The target was holo-[acyl-carrier-protein] synthase from Proteocatella.

Target sequence: MAVFGVGTDIIEIERISDILSRGDRFLDRVLTANEREYLRERGMKHESVASMWCAKEAVAKALGTGIRGFEMKDIEIIHDDLGKPAVLLHSGASETAERLGAGSILLSISHCRQYAVAMCVIEKREGAL

Starting nanobody, numbered sequentially along the chain: QVQLQESGGGLVQAGGSLRLSCAASGTNVRINYVGWYRQAPGKEREFVAAIYGRGTTNYADSVKGRFTISRDNAKNTVYLQMNSLKPEDTAVYYCAVLDLNAWNINRPAYWGQGTQVTVSS

In silico complex, binder last:
Amino acid sequence: MAVFGVGTDIIEIERISDILSRGDRFLDRVLTANEREYLRERGMKHESVASMWCAKEAVAKALGTGIRGFEMKDIEIIHDDLGKPAVLLHSGASETAERLGAGSILLSISHCRQYAVAMCVIEKREGAL
Amino acid sequence: QVQLQESGGGLVQAGGSLRLSCAASGTNVRINYVGWYRQAPGKEREFVAAIYGRGTTNYADSVKGRFTISRDNAKNTVYLQMNSLKPEDTAVYYCAVLDLNAWNINRPAYWGQGTQVTVSS
């Protein structure tokens, strides 16, 4: 197995709290409708919003292009019944990942009282398999 | 290894309904995404509907409001309720799943054998 890229992000939850205190523009710009519903069901807790932001940032960093040619909404964080995070890519993010040969995307998210952190590892897609 | 088995296809008059089932078996595979796709003769396979994560659903514009996807986790089965069927819905319908860490809904790892849906006018 070869690694395509690695990304990590950490943020103070209070920074997210400050952004959210100024209105919903952040949520509208960054989150898909499905992600907003997921968070709303969990009370829009600031640690959960911060975790989702960190996850998207970690994925973008692992792709190695930053947010060029796509939006943060194009990186969708989903969760299974046990709460394990996973990633779907849409539109420009999907096109970028495909062009660059990205394989599996692995994601881990954690938080404490003050910080959220995420780590993303992307494997190389096997060649003309 | 996951095996997918579709059922519920058949011939139906325009305006009618069908319910497709996709039963998954094979191991303790964690499946985050189940999608329905369809392929009409001479056309590329296209996305129809998906259910993923904790029950989030997504639909192609052409079926929105007419088709409903649902999931029964106890039976490892996903359903596609198809109402108000049109001749344009005639196709082979496939269910498909992504691997746990896969991200591309246009390249699912595992596919069922397909079930024919024919809508006559």
């Amino acid at each position: 197995m070869a690694v395509f890229g690695v990304g990590t992000d950490i943020i103070e939850i209070e920074r997210i709290s400050d952004i959210l205190s100024r209105g919903d523009r952040f949520l509208d710009r960054v989150l898909t409708a499905n992600e907003r519903e997921y968070l709303r069901e969990r009370g829009m807790k600031h640690e959960s919003v911060a975790s989702m932001w960190c996850a998207k940032e970690a994925v973008a960093k692992a792709l190695g292009t930053g947010i060029r040619g796509f939006e943060m909404k194009d990186i969708e964080i989903i969760h299974d019944d046990l709460g394990k995070p996973a990633v779907l890519l849409h539109s420009g993010a999907s096109e970028t990942a495909e062009r660059l040969g990205a394989g599996s995307i692995l994601l881990s998210i954690s938080h404490c009282r003050q910080y959220a952190v995420a780590m993303c590892v992307i494997e190389k897609r096997e060649g003309a398999l | 290894q996951v095996q997918l088995q579709e059922s519920g296809g058949g011939l139906v008059q325009a305006g009618g309904s069908l319910r497709l089932s996709c039963a998954a078996s094979g191991t303790n595979v964690r499946i985050n995404y189940v999608g329905w796709y369809r392929q009409a003769p001479g056309k590329e396979r296209e996305f129809v509907a998906a259910i993923y994560g904790r029950g989030t659903t997504n639909y192609a514009d052409s079926v929105k409001g007419r088709f409903t996807i649902s999931r029964d986790n106890a039976k490892n089965t996903v359903y596609l309720q198809m109402n108000s069927l049109k001749p344009e819905d005639t196709a082979v319908y496939y269910c498909a799943v992504l691997d746990l860490n896969a991200w591309n809904i246009n390249r699912p790892a595992y596919w069922g054998q397909g079930t024919q849906v024919t809508v006559s006018s």

All structures and effects on binding described here came from computational prediction, and none was measured.

The T57→I variant was predicted to bind the target better than the starting design. In CDR2, T57 had only grazed the target's N34, whereas I57 hydrogen-bonded to it through the backbone. Isoleucine has no polar side-chain atoms, so it may have helped by positioning the main chain. This variant became the parent, the best design so far and the basis for further changes.

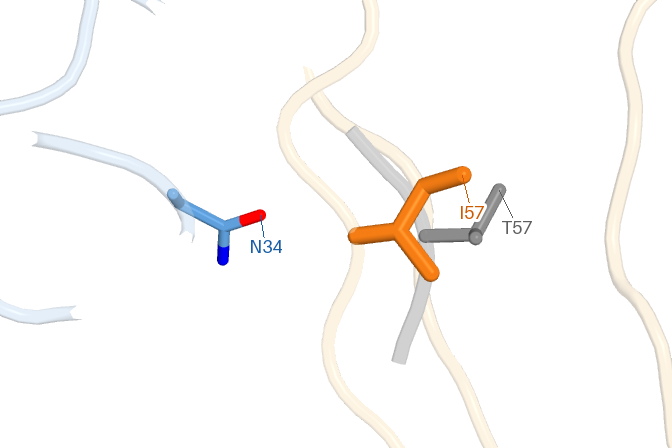
T57→I beside target N34, with the old side chain gray, the new one orange and target residues blue. Only one of the repeated predictions is pictured each time, with dashes for its possible hydrogen bonds; the text follows the consensus of the predictions, so the two can differ.

Predicted affinity after R54→N was greatly reduced. This CDR2 arginine, though close to the like-charged target R42, had hydrogen-bonded to the backbone of target D80 and D81 and rested against D81. Asparagine kept the backbone pairing with target H79 but lost those other contacts, suggesting that a long, positive side chain suited this acidic patch.

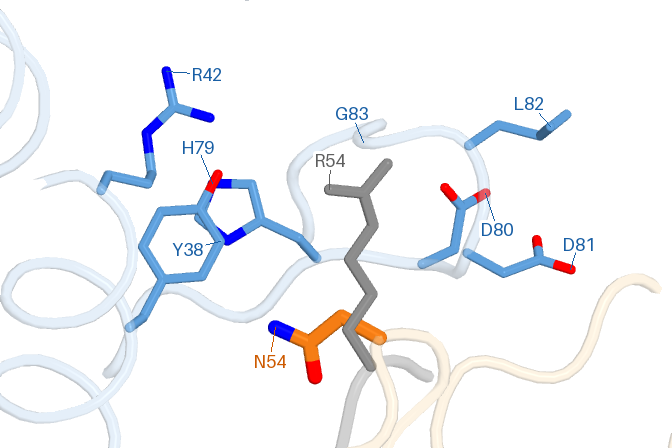
R54→N with target R42, H79, D80 and D81.

Applied to the parent, N104→S in CDR3 was predicted to be highly detrimental. Asparagine had hydrogen-bonded to target E98, which the shorter serine hardly reached. Binder R54 also lost its backbone bond to target H79, so the cost may have spread beyond one contact.

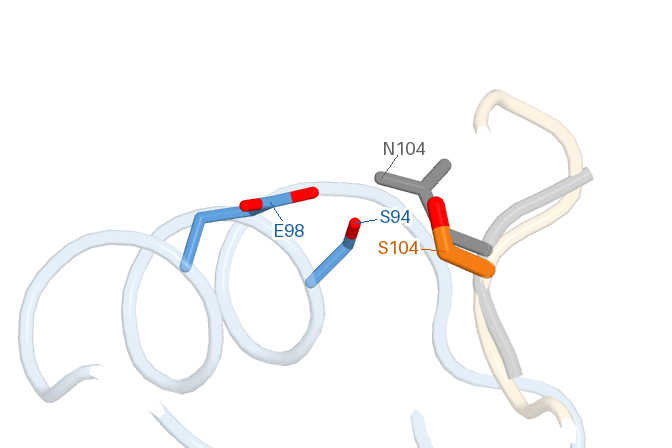
N104→S with target S94 and E98.

The G55→H variant bound better in the prediction. Glycine had offered no lasting contact, but histidine extended from CDR2 to lie against Y38 and E41 on a target helix and hydrogen-bond to E41. Framework N73 also gained a bond to target D81, while R54 lost its backbone bond to target H79. A polar ring covering unused surface plausibly explained the gain, and H55 joined the parent.

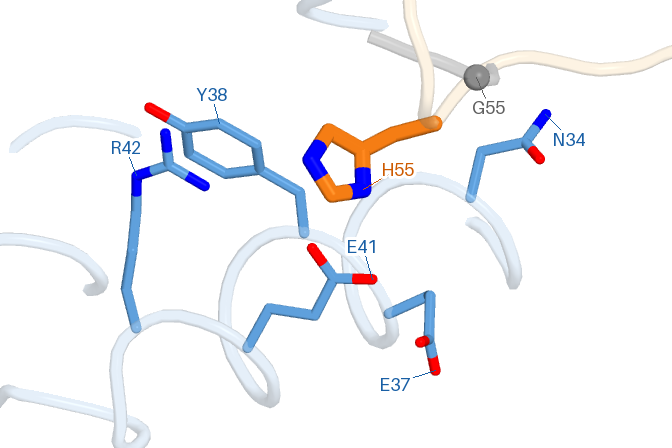
G55→H with target E37, Y38 and E41.

Computed affinity after R30→K was essentially unchanged. Lysine preserved the positive charge in CDR1 but only brushed target L82, against which arginine had rested. That contact apparently mattered little, and the parent kept R30.

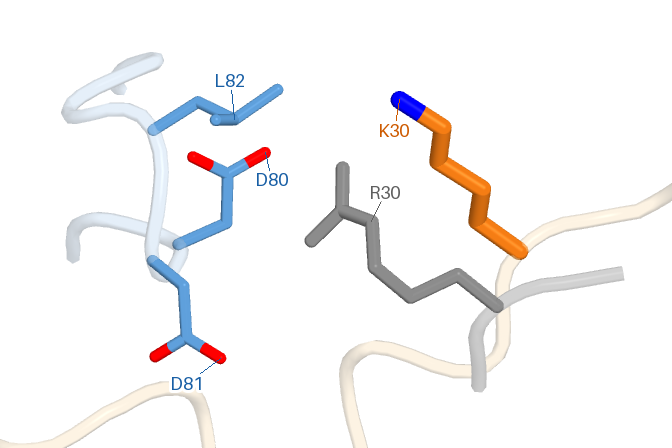
R30→K with target D80, D81 and L82.

T56→H was predicted to be neutral for binding. Like threonine, histidine sat against target N34 and I78, and it added hydrogen bonds to N34 and E76. Its CDR2 neighbor H55, however, lost its packing against target Y38 and E41. Gains and losses may have canceled, and the change was dropped.

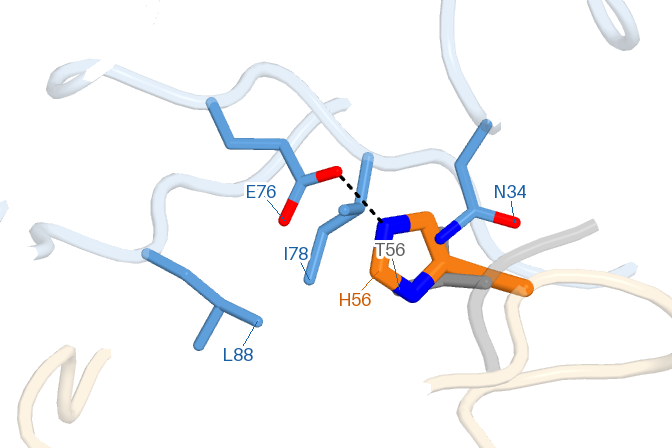
T56→H with target N34, E76 and I78.

The L100→N/W103→K variant was modelled as binding far worse. In CDR3, L100 had made only glancing contact, but W103 had nestled among target L89, S94, A97, E98, A102 and I105 and paired with the backbone of L89. Lysine instead formed a salt bridge with target E126 as the pose shifted, and binder N101 lost its hold on target S104, I105 and L106. Removing the large ring from a partly hydrophobic site was the likelier cause, although the two changes were not separated.

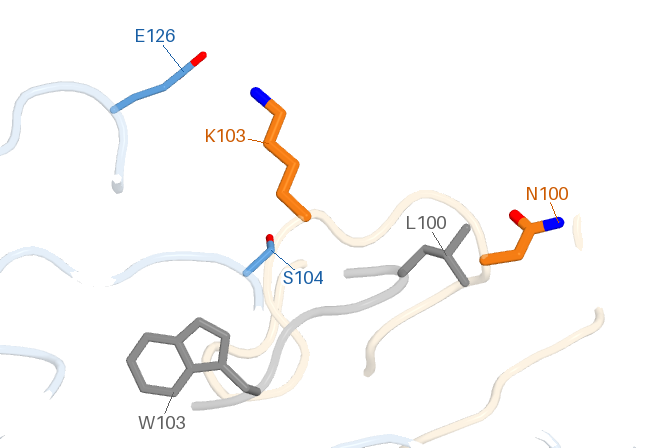
L100→N/W103→K with target S104 and E126, the old binder laid onto the new pose.

Predicted affinity after N28→T/N58→H improved. Position 28 in CDR1 made no lasting contact with either side chain. In CDR2, N58 had skimmed target N34, E76 and L88, whereas H58 hydrogen-bonded to E76. That bond offered a plausible explanation, but neither change was tested alone, and both passed into the parent.

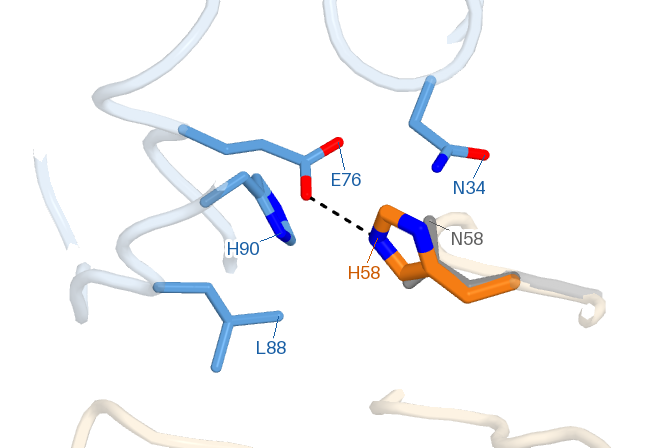
N58→H with target N34, E76 and L88.

Together, I57→T/N101→G were predicted to be neutral. Returning to threonine removed the backbone bond to target N34. In CDR3, G101 kept the backbone pairing with target I105 but gave up packing against S104 and L106. Binder H55 let go of target Y38 and E41, while binder N32 and Y52 gained bonds to target D80 and K84, perhaps in compensation. The parent stayed as it was.

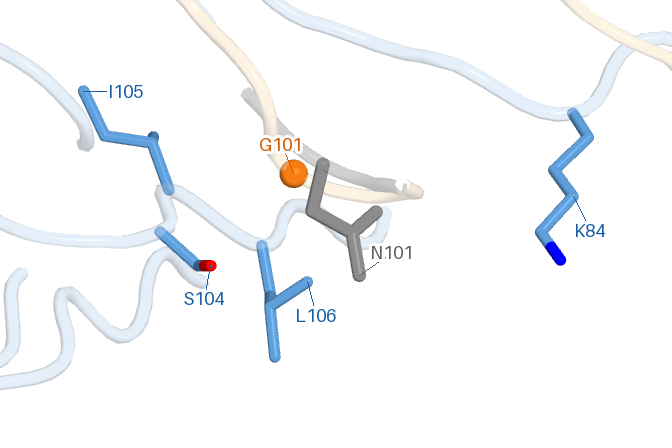
N101→G with target S104, I105 and L106.

The N101→F variant was predicted to bind much worse. Phenylalanine retained the backbone bond to target I105 and the contact with L106, but not that with S104. Binder Y52 moved from target H79 and D80 toward L88, and W103 lost touch with target A102. Since glycine had been tolerated in the previous pair, bulk that disturbed the fit seemed a better explanation than the missing S104 contact.

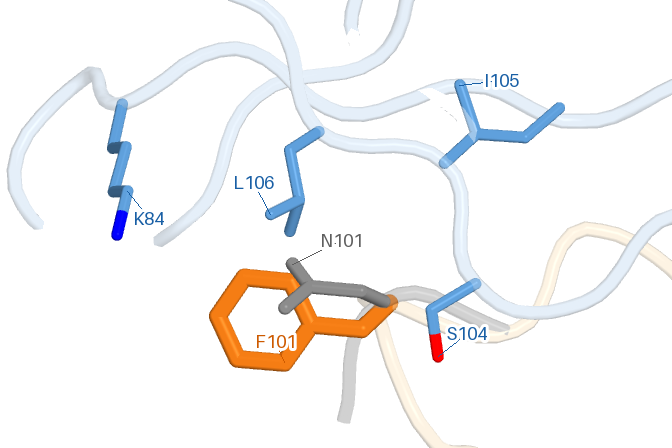
N101→F with target S104, I105 and L106.

Modelled affinity after R54→I/N104→Y fell sharply. Position 54 lost a backbone hydrogen bond to target D81. Y104 still bonded to target E98 and also reached R125, yet binder N101 lost its backbone pairing with target I105, and the binder's own I105 left target L88. Both positions had been sensitive when changed alone, so either could have been responsible.

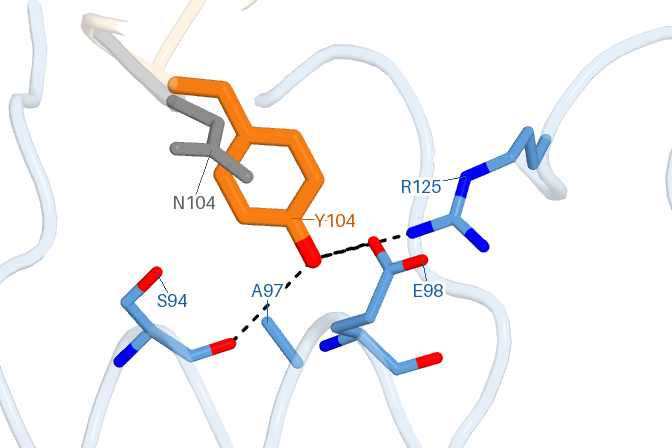
N104→Y with target E98 and R125.

W103→L/R107→M was predicted to be strongly detrimental. The pair removed both the tryptophan ring and the CDR3 salt bridge from R107 to target E98. No reliable bound arrangement emerged, so the new contacts could not be interpreted or the loss assigned to either change.

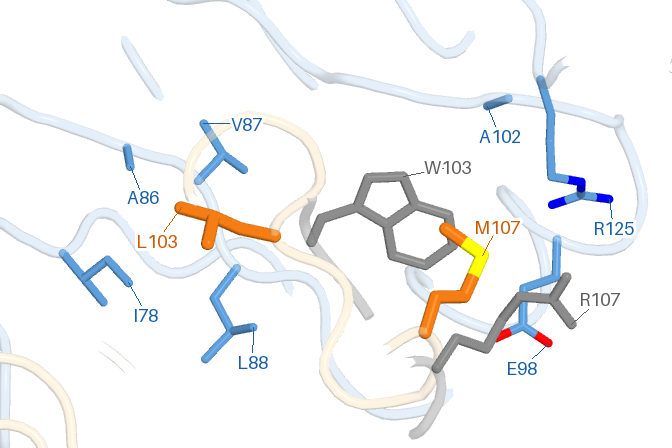
W103→L/R107→M with target V87, L88, E98, A102 and R125.

The N32→Y/A102→D variant bound about as well as the parent in the model. In CDR1, N32 had rested against target D80, a contact that neighboring Y33 picked up while Y32 only grazed D81. Binder position 102, in CDR3, stayed at the fringe of target V87 and L88. R54 gained a salt bridge with target E41, but Y52 and N101 each lost some packing. This reshuffling was not carried forward.

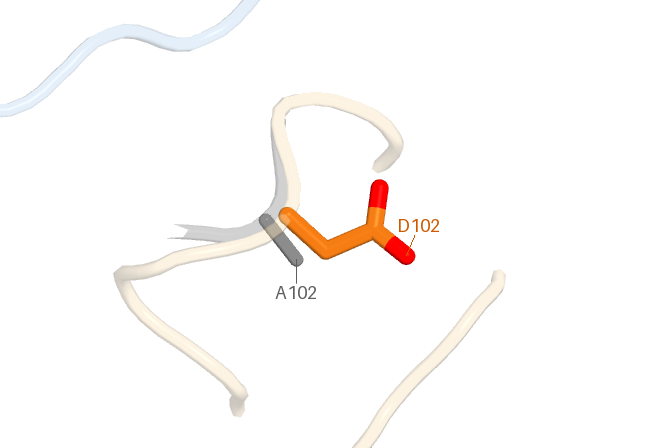
A102→D, with no target residue close enough to be drawn.

Predicted affinity after L100→N/N104→A was reduced. Position 100 remained in marginal contact with target S104, while alanine could not replace the hydrogen bond from N104 to target E98. Binder H55 also slipped off target Y38. The result echoed the serine variant, though it was milder and a contribution from L100→N could not be excluded.

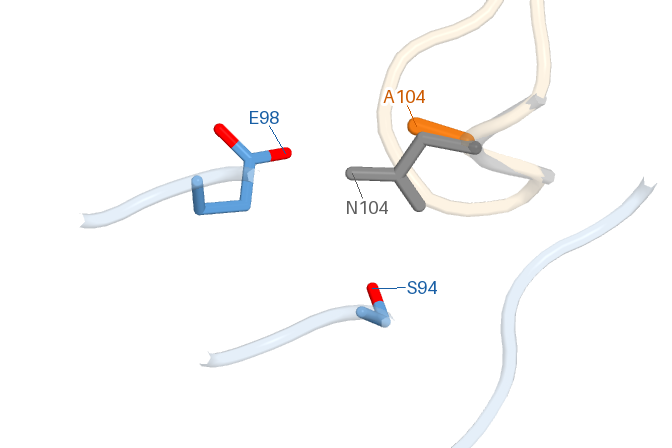
N104→A with target S94 and E98.

Applied together, H58→Y/W103→Y were predicted to be neutral. Y58 preserved the hydrogen bond to target E76 and leaned on L88. Y103 kept the backbone pairing with target L89 and most of the tryptophan's packing, and added bonding to E98, while H55 lost target Y38 and E41. Set beside the lysine and leucine variants, this suggested that position 103 needed an aromatic ring. The parent retained H58 and W103.

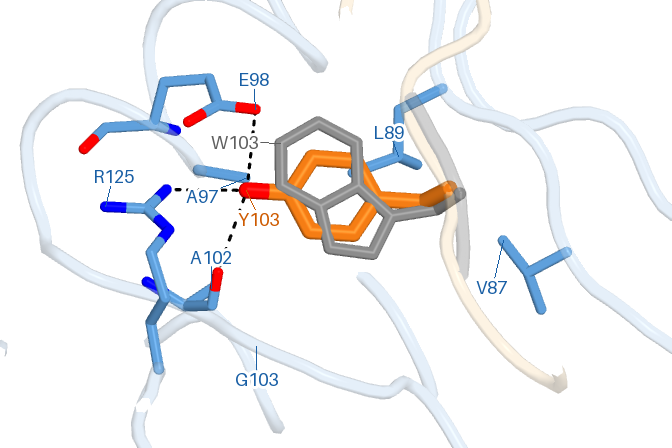
W103→Y with target L89, A97, E98 and A102.

The I31→T/A102→E variant was predicted to bind better. In CDR1, I31 had made no lasting contact, whereas the smaller, polar threonine settled against target D80 and L82. Binder E102 stayed as peripheral as alanine had been. Elsewhere, R30 paired with the backbone of target D81, Y33 reached target L88 and R54 formed a salt bridge with target E41, although N104 lost its bond to target E98 and W103 its packing against target A102. A better seating of CDR1 may have outweighed those losses, but neither change could be credited alone. Both entered the parent.

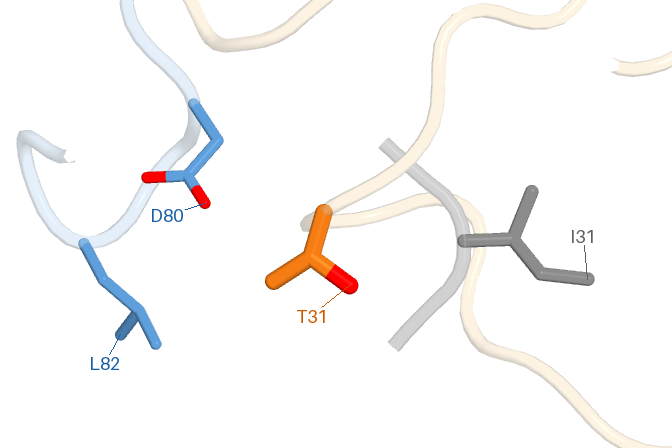
I31→T with target D80 and L82, the old binder laid onto the new pose.

Computed affinity after R107→P was greatly reduced. Arginine had formed a salt bridge with target E98 despite the nearby positive R125, and proline made no lasting contact. Binder T31, T56 and N101 also lost contacts, including the backbone bond from N101 to target I105. Both the missing charge and proline's constraint on the CDR3 backbone could have contributed.

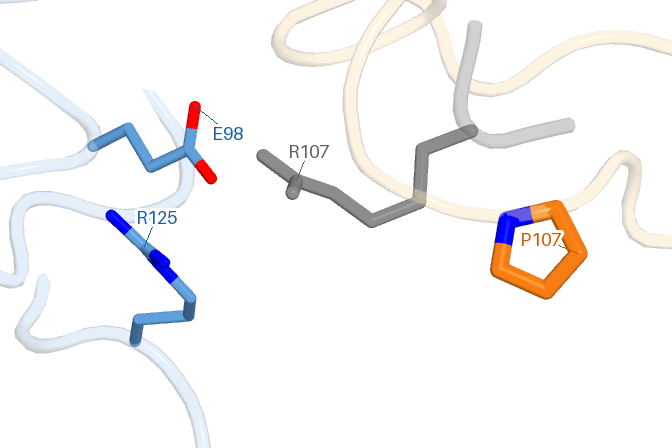
R107→P with target E98 and R125.

The best design overall carried N28→T/I31→T/G55→H/T57→I/N58→H/A102→E. It was predicted to bind far better than the starting nanobody, with a confidently modelled interface.

Final sequence: QVQLQESGGGLVQAGGSLRLSCAASGTTVRTNYVGWYRQAPGKEREFVAAIYGRHTIHYADSVKGRFTISRDNAKNTVYLQMNSLKPEDTAVYYCAVLDLNEWNINRPAYWGQGTQVTVSS

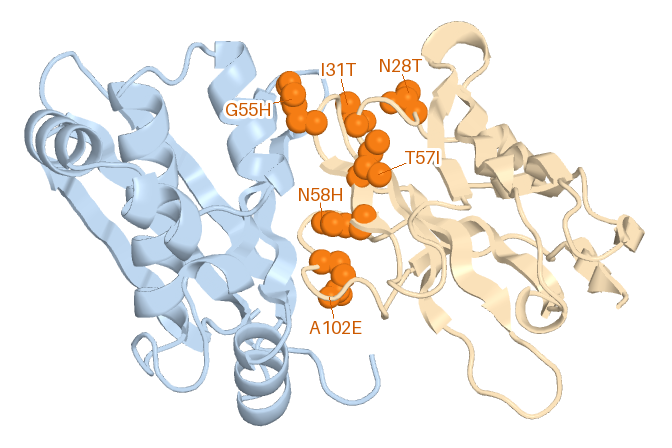
The final complex, with the target pale blue, the binder pale orange and the side chains that differ from the start as orange spheres.

For this target, the predictions favor a CDR3 with an aromatic ring at position 103, lying among target L89, A97, E98 and I105, and backbone pairing from positions 101 and 103 to the target's strands. They favor arginine at 107 opposite target E98, and asparagine at 104, although its bond to E98 did not persist in the final design.

In CDR2, they favor Y52 against target I78, H79 and D80, arginine at 54 within reach of target acids, histidine at 55 beside target Y38 and E41, isoleucine at 57, and a ring able to donate a hydrogen bond from 58 to target E76. The contacts of H55 came and went in neutral variants, so they appear helpful but replaceable. The target's D80 to L82 stretch is met by binder R30 and T31, with framework R71 and N73 supplying a salt bridge and a hydrogen bond to D81.

The predictions argue against replacing R54 with a short neutral residue, putting a bulky ring at 101, losing the ring at 103, shortening N104 or placing proline at 107. Extra hydrogen bonds did not ensure a predicted gain when other contacts were displaced, and the improved variants mostly changed positions that had previously made little or no contact.